Mutating a nanobody against an Acinetobacter Imm63 family immunity protein

The surface that the nanobody covers on its target, an Imm63 family immunity protein from Acinetobacter, is mostly helical, with strands along one edge. Exposed phenylalanine and leucine side chains lie among glutamates and arginines. All structures and outcomes here are computed predictions, and none is an experimental measurement.

Target sequence: MHENKYWYISEERGEVFFEKTTKDFEELLYWIMDNFISSYSFEFELKNRTRGQDSRRLAFSKQIELFGLISDQWKVKKENEIKKVLETAPFRDV

Starting nanobody, numbered sequentially rather than by an antibody scheme: QVQLQESGGGLVQAGGSLRLSCAASGNSFSLIRMGWYRQAPGKEREFVAAILNNGSTGYADSVKGRFTISRDNAKNTVYLQMNSLKPEDTAVYYCASYAGSYWGQGTQVTVSS

Folding the sequences together gives this model.
């Protein structure tokens, strides 16, 4: 059986590493945008740090905001991913 | 899953230097933000330094000018160069990824006067 998949990959010093695969082009686009939005959101937090606050509060809020500018479906998808992270690593304001 | 392993802790005299390492593995999203936190006995864990995959850094005011965070993406390793160490820097130092979503086991740094 022949399956067509999209590959989300990373490269370090010319080596290719396969991180995720999908048959859905929209999911590939989500992963590409997630890389940019997440990097931007954490940089935004570093520049606007609130002492004694979990960095993820500001960064996750920014991620949700930016995904919401693109797609309501992607906003909800990111919100659900954040919920899963917080289930195992609840906010801790330090 | 994310795995973080610290090394390089130890005993050092005040004014001395120490370099911590954190070997990391995980997907690229989980490693976008890497950093160091520390916890002294009887105190809350506190932020020390962070570095993003694009090289941007941030530091706690108490360590600015003395500590330098860096990363080697080829080795998936993050470093904390600690100079001009003070007794108040004595703590367990934890590597963290994704702003504290994942943690290492910690490495002890003890600065004697």
């Amino acid at each position: 059986m022949h399956e067509n998949k999209y590959w989300y990959i990373s490269e370090e010093r010319g080596e290719v590493f396969f991180e995720k695969t999908t048959k859905d082009f929209e999911e590939l686009l989500y992963w590409i945008m997630d890389n940019f939005i997440s990097s931007y959101s954490f940089e935004f937090e570093l520049k606007n740090r609130t002492r004694g606050q979990d960095s993820r509060r500001l960064a996750f809020s920014k991620q949700i905001e930016l995904f919401g500018l693109i797609s309501d479906q992607w906003k909800v998808k990111k919100e659900n991913e954040i919920k899963k992270v917080l289930e195992t690593a609840p906010f801790r304001d330090v | 899953q994310v795995q973080l392993q610290e090394s390089g802790g130890g005993l050092v005299q005040a004014g001395g230097s120490l370099r911590l390492s954190c070997a990391a593995s995980g997907n690229s999203f989980s490693l976008i933000r890497m950093g160091w936190y520390r916890q002294a006995p009887g105190k809350e864990r506190e932020f020390v330094a962070a570095i993003l995959n694009n090289g941007s850094t941030g530091y706690a005011d108490s360590v600015k000018g003395r500590f330098t965070i860096s990363r080697d993406n080829a080795k998936n390793t993050v470093y904390l160069q600690m100079n001009s160490l003070k007794p108040e820097d004595t703590a367990v130092y934890y590597c963290a990824s994704y702003a504290g979503s994942y943690w290492g086991q910690g490495t002890q740094v003890t600065v004697s006067s």

In the starting model, binder residues Arg33, Leu52, Tyr98 and Ala99 gather around target Phe42. CDR1 reaches toward the strands, and CDR2 hydrogen-bonds to target Glu43. This design is the running best at the outset.

Trial 1 is Gly58Ala in CDR2, and predicted affinity falls. Glycine only grazes target Leu46, whereas alanine rests against it, but binder Asn54 loses its hydrogen bond to target Glu43. The added methyl may nudge the loop in this background, costing more than it gains.

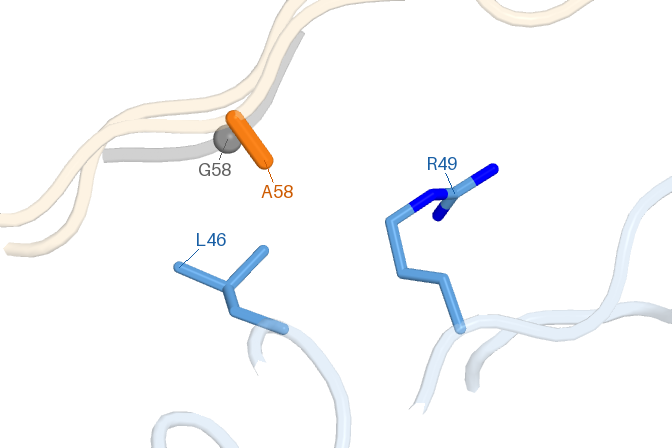
Gly58Ala beside target Leu46 and Arg49, with the old side chain gray, the new one orange and target residues blue. Each close-up shows one of several predicted models, with close polar atoms joined by dashes; a bond that most other predictions lack is treated as absent in the text.

Trial 2, Ile32Thr in CDR1, is computed to be strongly unfavorable. Isoleucine lies against target Ser39, and with threonine the binder cannot be placed reliably. A smaller, more polar side chain probably fills this space too poorly.

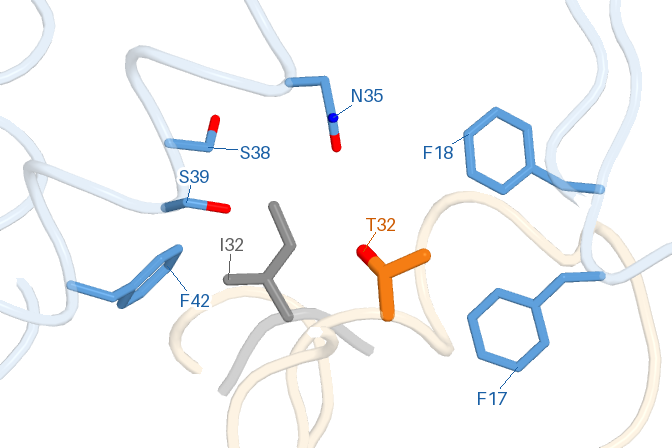
Ile32Thr with target Ser38, Ser39 and Phe42.

Trial 3 makes Asn54Asp in CDR2, and computed binding goes down sharply. Asparagine hydrogen-bonds to target Glu43, while the variant has no dependable pose. Aspartate keeps the shape but replaces a hydrogen-bond donor with a negative charge, a likely mismatch beside glutamate.

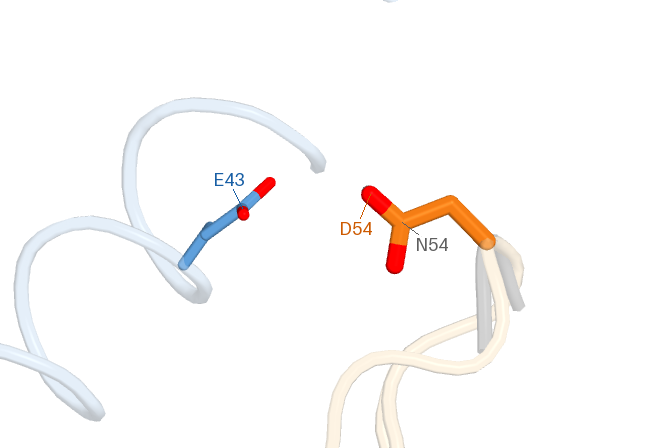
Asn54Asp laid onto the earlier design's pose, beside target Glu43.

Trial 4 is Ala99Tyr in CDR3, with a large negative predicted effect. Alanine nestles against target Phe42 and Arg56. The tyrosine variant gives no trustworthy complex, which suggests too little room for a ring there.

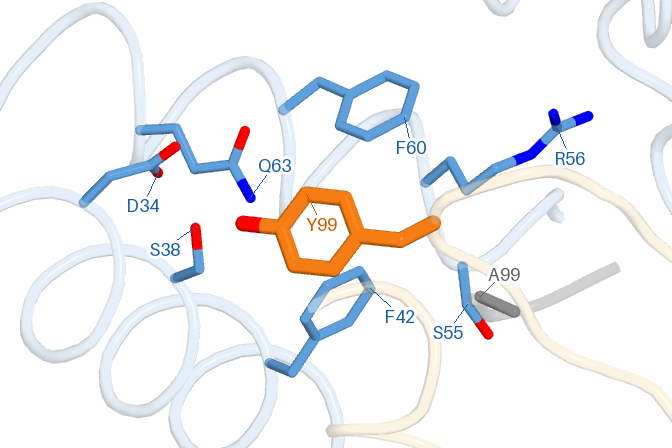
Ala99Tyr superimposed on the earlier pose, with target Phe42, Arg56 and Phe60.

In trial 5, Arg33Ile in CDR1 underperforms badly in silico. Arginine lies against target Phe42, forms a salt bridge with Glu45 and hydrogen-bonds to Ser55, although it also sits near the target's positive Arg49. With isoleucine, the binder's placement is uncertain. Arginine's reach and polar bonds appear to outweigh any repulsion.

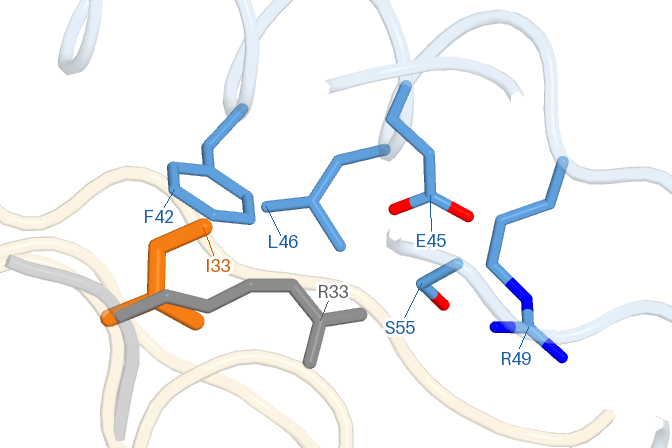
Arg33Ile laid onto the earlier pose, with target Phe42, Glu45, Arg49 and Ser55.

Trial 6 introduces Ala99Trp, and predicted affinity falls steeply. Alanine's fit against target Phe42 and Arg56 again gives way to an unresolved pose. Together with the tyrosine result, this points to a size limit at this CDR3 position.

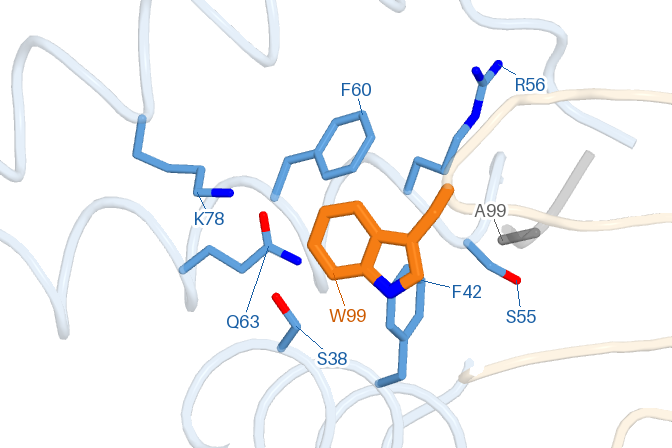
Ala99Trp superimposed on the earlier pose, among target Phe42, Arg56, Phe60 and Gln63.

Trial 7 is Phe29Met in CDR1, and predicted affinity rises. Phenylalanine touches target Tyr8, Lys20, Trp31, Asp34 and Asn35. Methionine keeps Asp34 and Asn35, releases the others and adds target Ser38. Its flexible chain may settle more easily along the helix, although the contacts alone do not explain the gain. Phe29Met is carried forward as the running best.

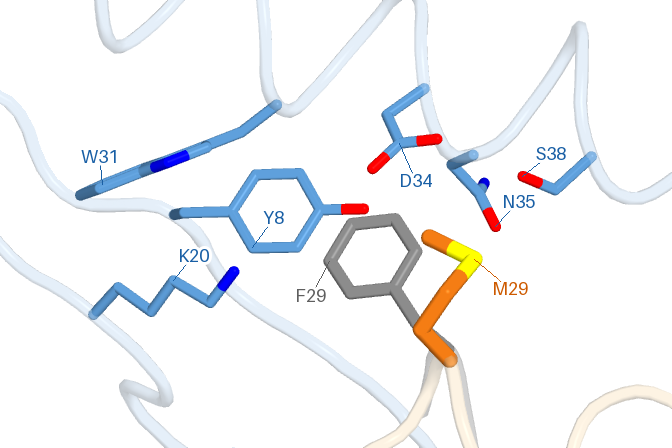
Phe29Met with target Tyr8, Lys20, Trp31, Asp34, Asn35 and Ser38.

Trial 8, Ser28Pro in CDR1, leaves computed binding about level. Serine hydrogen-bonds to target Glu19 through both backbone and side chain, whereas proline leans on target Phe18. Binder Asn27 and Asn76 gain contact with target Phe18 and Phe17 respectively, and binder Lys75 approaches the similarly charged target Arg13. New packing seems to offset the polar costs, and the mutation is not kept.

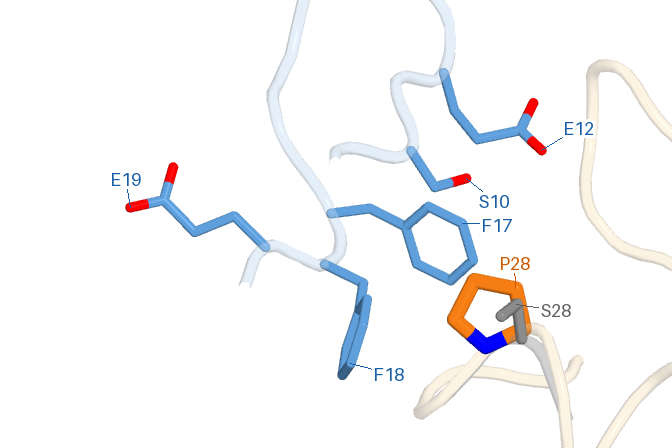
Ser28Pro near target Phe17, Phe18 and Glu19.

Trial 9 repeats Gly58Ala, now with Met29 present, and the predicted effect is roughly neutral. Glycine brushes target Leu46, and alanine makes only glancing contact with target Leu46 and Arg49. The difference from trial 1 suggests that the methyl's cost depends on the background. It helps in neither case, so glycine stays.

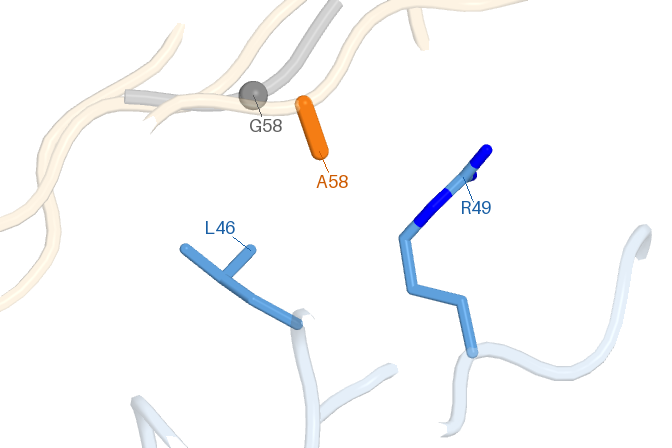
Gly58Ala next to target Leu46 and Arg49.

Trial 10 is Asn54Ser, which is computed to be highly unfavorable. Serine still hydrogen-bonds to target Glu43, but over in CDR1, binder Ser28 loses a hydrogen bond to target Glu19. The shorter side chain may pull the binder slightly out of position, though the contacts do not fully account for so large a drop.

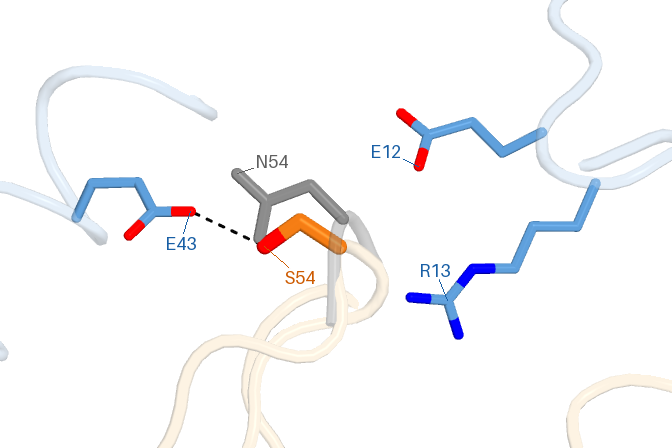
Asn54Ser with target Glu12, Arg13 and Glu43.

With Met29Ile in trial 11, computed binding goes far down. Methionine runs along target Asp34, Asn35 and Ser38, while isoleucine yields no convincing arrangement. Both phenylalanine and methionine support a pose, so the problem may be isoleucine's branching next to the backbone.

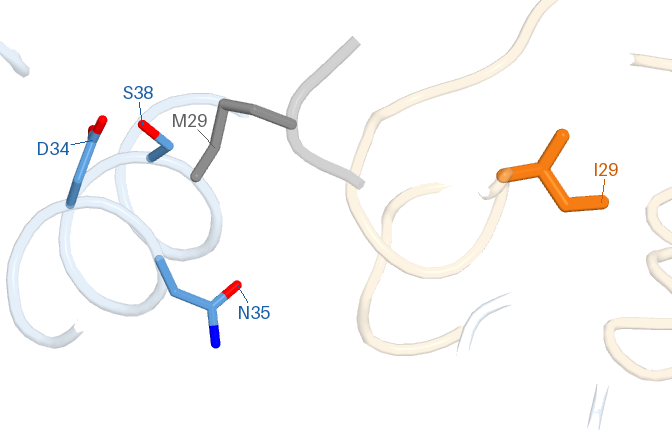
Met29Ile laid onto the earlier pose, beside target Asp34, Asn35 and Ser38.

Trial 12 makes Ile32Ala, and the predicted effect is strongly negative. In the running best, isoleucine covers target Ser38, Ser39 and Phe42, and the alanine variant has no well-defined position. Since nonpolar alanine suffers as polar threonine does, lost hydrophobic bulk is the likelier shared cause.

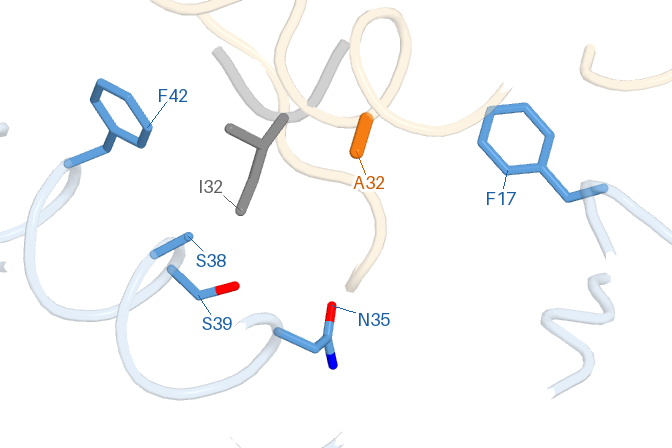
Ile32Ala facing target Ser38, Ser39 and Phe42.

Trial 13, Asn54His, underperforms by a wide margin in silico. No reliable complex emerges to show whether histidine can take over the bond to target Glu43. Aspartate, serine and histidine all fare far worse, which suggests that both the length and the bonding geometry of asparagine matter.

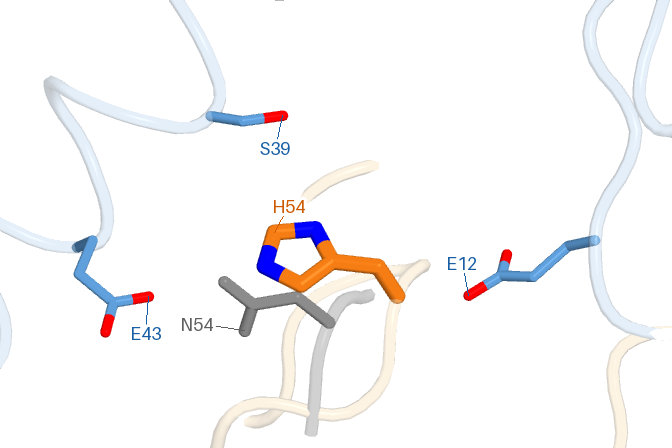
Asn54His near target Glu12, Ser39 and Glu43.

Trial 14 is Ser101Arg in CDR3, and predicted affinity rises sharply. Serine hydrogen-bonds to target Arg56. Arginine instead lies along target Lys84 and Val85, while its backbone hydrogen-bonds to target Thr88. It forms no salt bridge itself, so its long aliphatic stem may matter more than its charge.

The whole pose also shifts. Binder framework residues Glu44 and Asp61 gain salt bridges to target Arg92 and Arg51 respectively, and binder Ala50 meets target Leu46. In exchange, binder Arg33 loses its bond to target Ser55, and binder Tyr37 and Tyr98 leave target Val94 and Phe60. The gain plausibly reflects this broader reseating. Phe29Met/Ser101Arg becomes the running best.

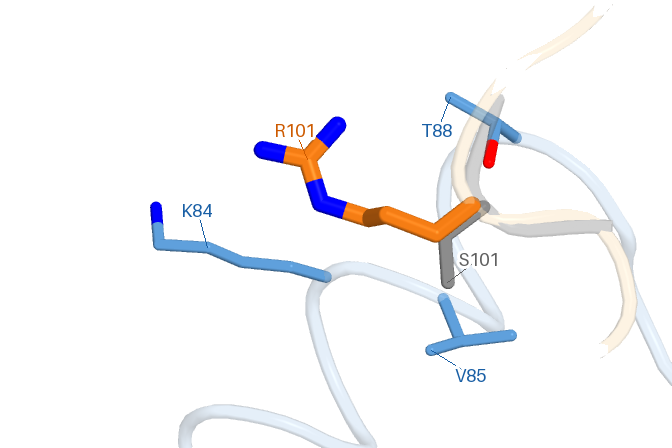
Ser101Arg with target Lys84, Val85 and Thr88, the old binder laid onto the new pose.

In trial 15, Tyr98Arg in CDR3 is computed to be very unfavorable. Tyrosine presses on target Phe42 and Val85 and hydrogen-bonds to target Gln63 and Lys78. The variant cannot be positioned with confidence. Arginine probably misses the ring's fit, and would also bring positive charge toward that lysine.

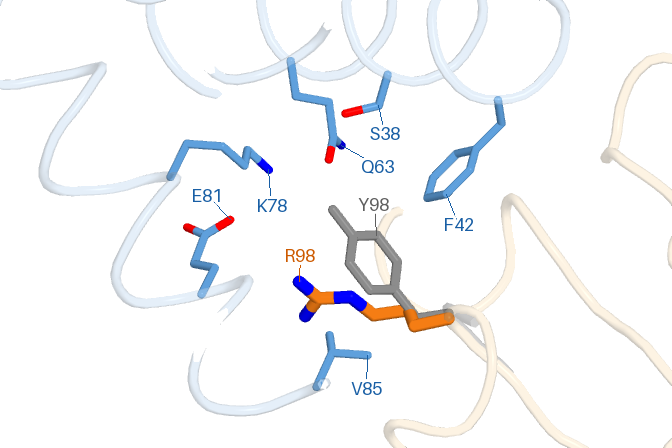
Tyr98Arg superimposed on the earlier pose, with target Phe42, Gln63, Lys78 and Val85.

Trial 16 introduces Tyr98Leu, and computed binding goes down steeply. The pose is again uncertain. Leucine is hydrophobic enough for target Phe42 and Val85, but it is shorter than tyrosine and cannot bond to target Gln63 or Lys78. The site appears to favor a ring with a polar tip.

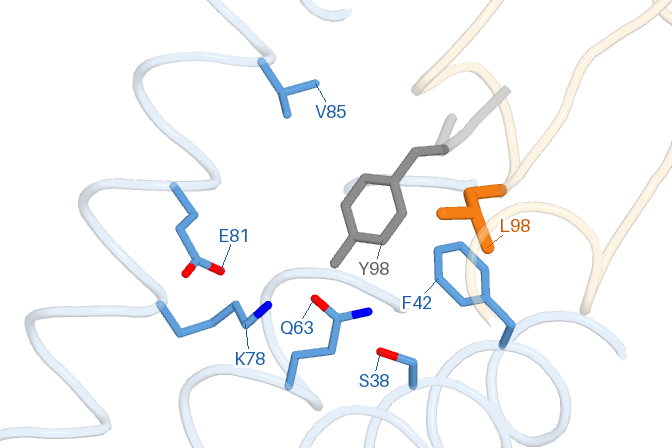
Tyr98Leu among target Phe42, Gln63, Lys78 and Val85.

Trial 17 is Ala50Val in CDR2, and predicted affinity falls a long way. Alanine sits against target Leu46, and valine leaves no credible bound model. The contact is probably too close to admit two more methyl groups.

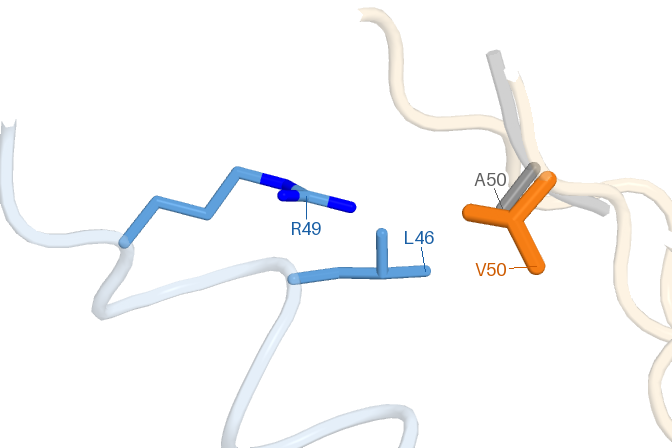
Ala50Val beside target Leu46 and Arg49.

The overall best design is Phe29Met/Ser101Arg. It far outperforms the starting nanobody in silico, and its interface is predicted with confidence.

Final sequence: QVQLQESGGGLVQAGGSLRLSCAASGNSMSLIRMGWYRQAPGKEREFVAAILNNGSTGYADSVKGRFTISRDNAKNTVYLQMNSLKPEDTAVYYCASYAGRYWGQGTQVTVSS

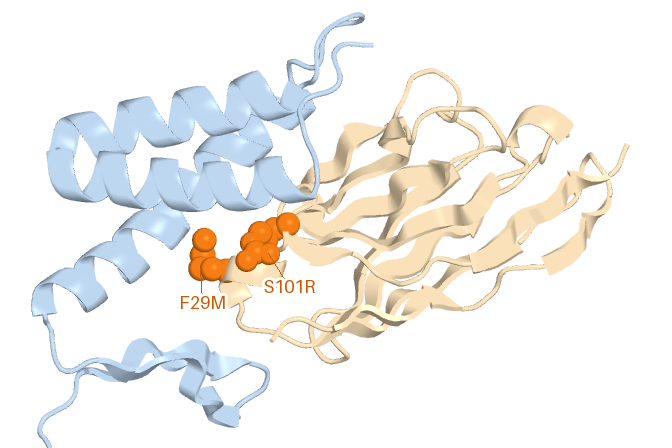
The whole final complex, with the target pale blue, the binder pale orange and the Phe29Met/Ser101Arg side chains as orange spheres.

The predictions favor a binder that surrounds target Phe42 with Ile32, Arg33, Leu52 and Tyr98, although Leu52 is untested by mutation. Binder position 32 calls for hydrophobic bulk, 33 for a long positive side chain that reaches target Glu45, and 98 for an aromatic ring whose hydroxyl meets target Gln63 and Lys78. Around this core, they favor asparagine at 54 facing target Glu43, flexible methionine at 29 along target Asp34 and Asn35, and arginine at 101 against target Lys84 and Val85, in a pose that pairs framework acids with target arginines.

The predictions argue against enlarging the binder's alanines at 50 and 99, shrinking Ile32, branching near the backbone at 29, and replacing Arg33, Asn54 or Tyr98 with residues that supply only part of their chemistry. Proline at 28 and alanine at 58 offer no computed benefit.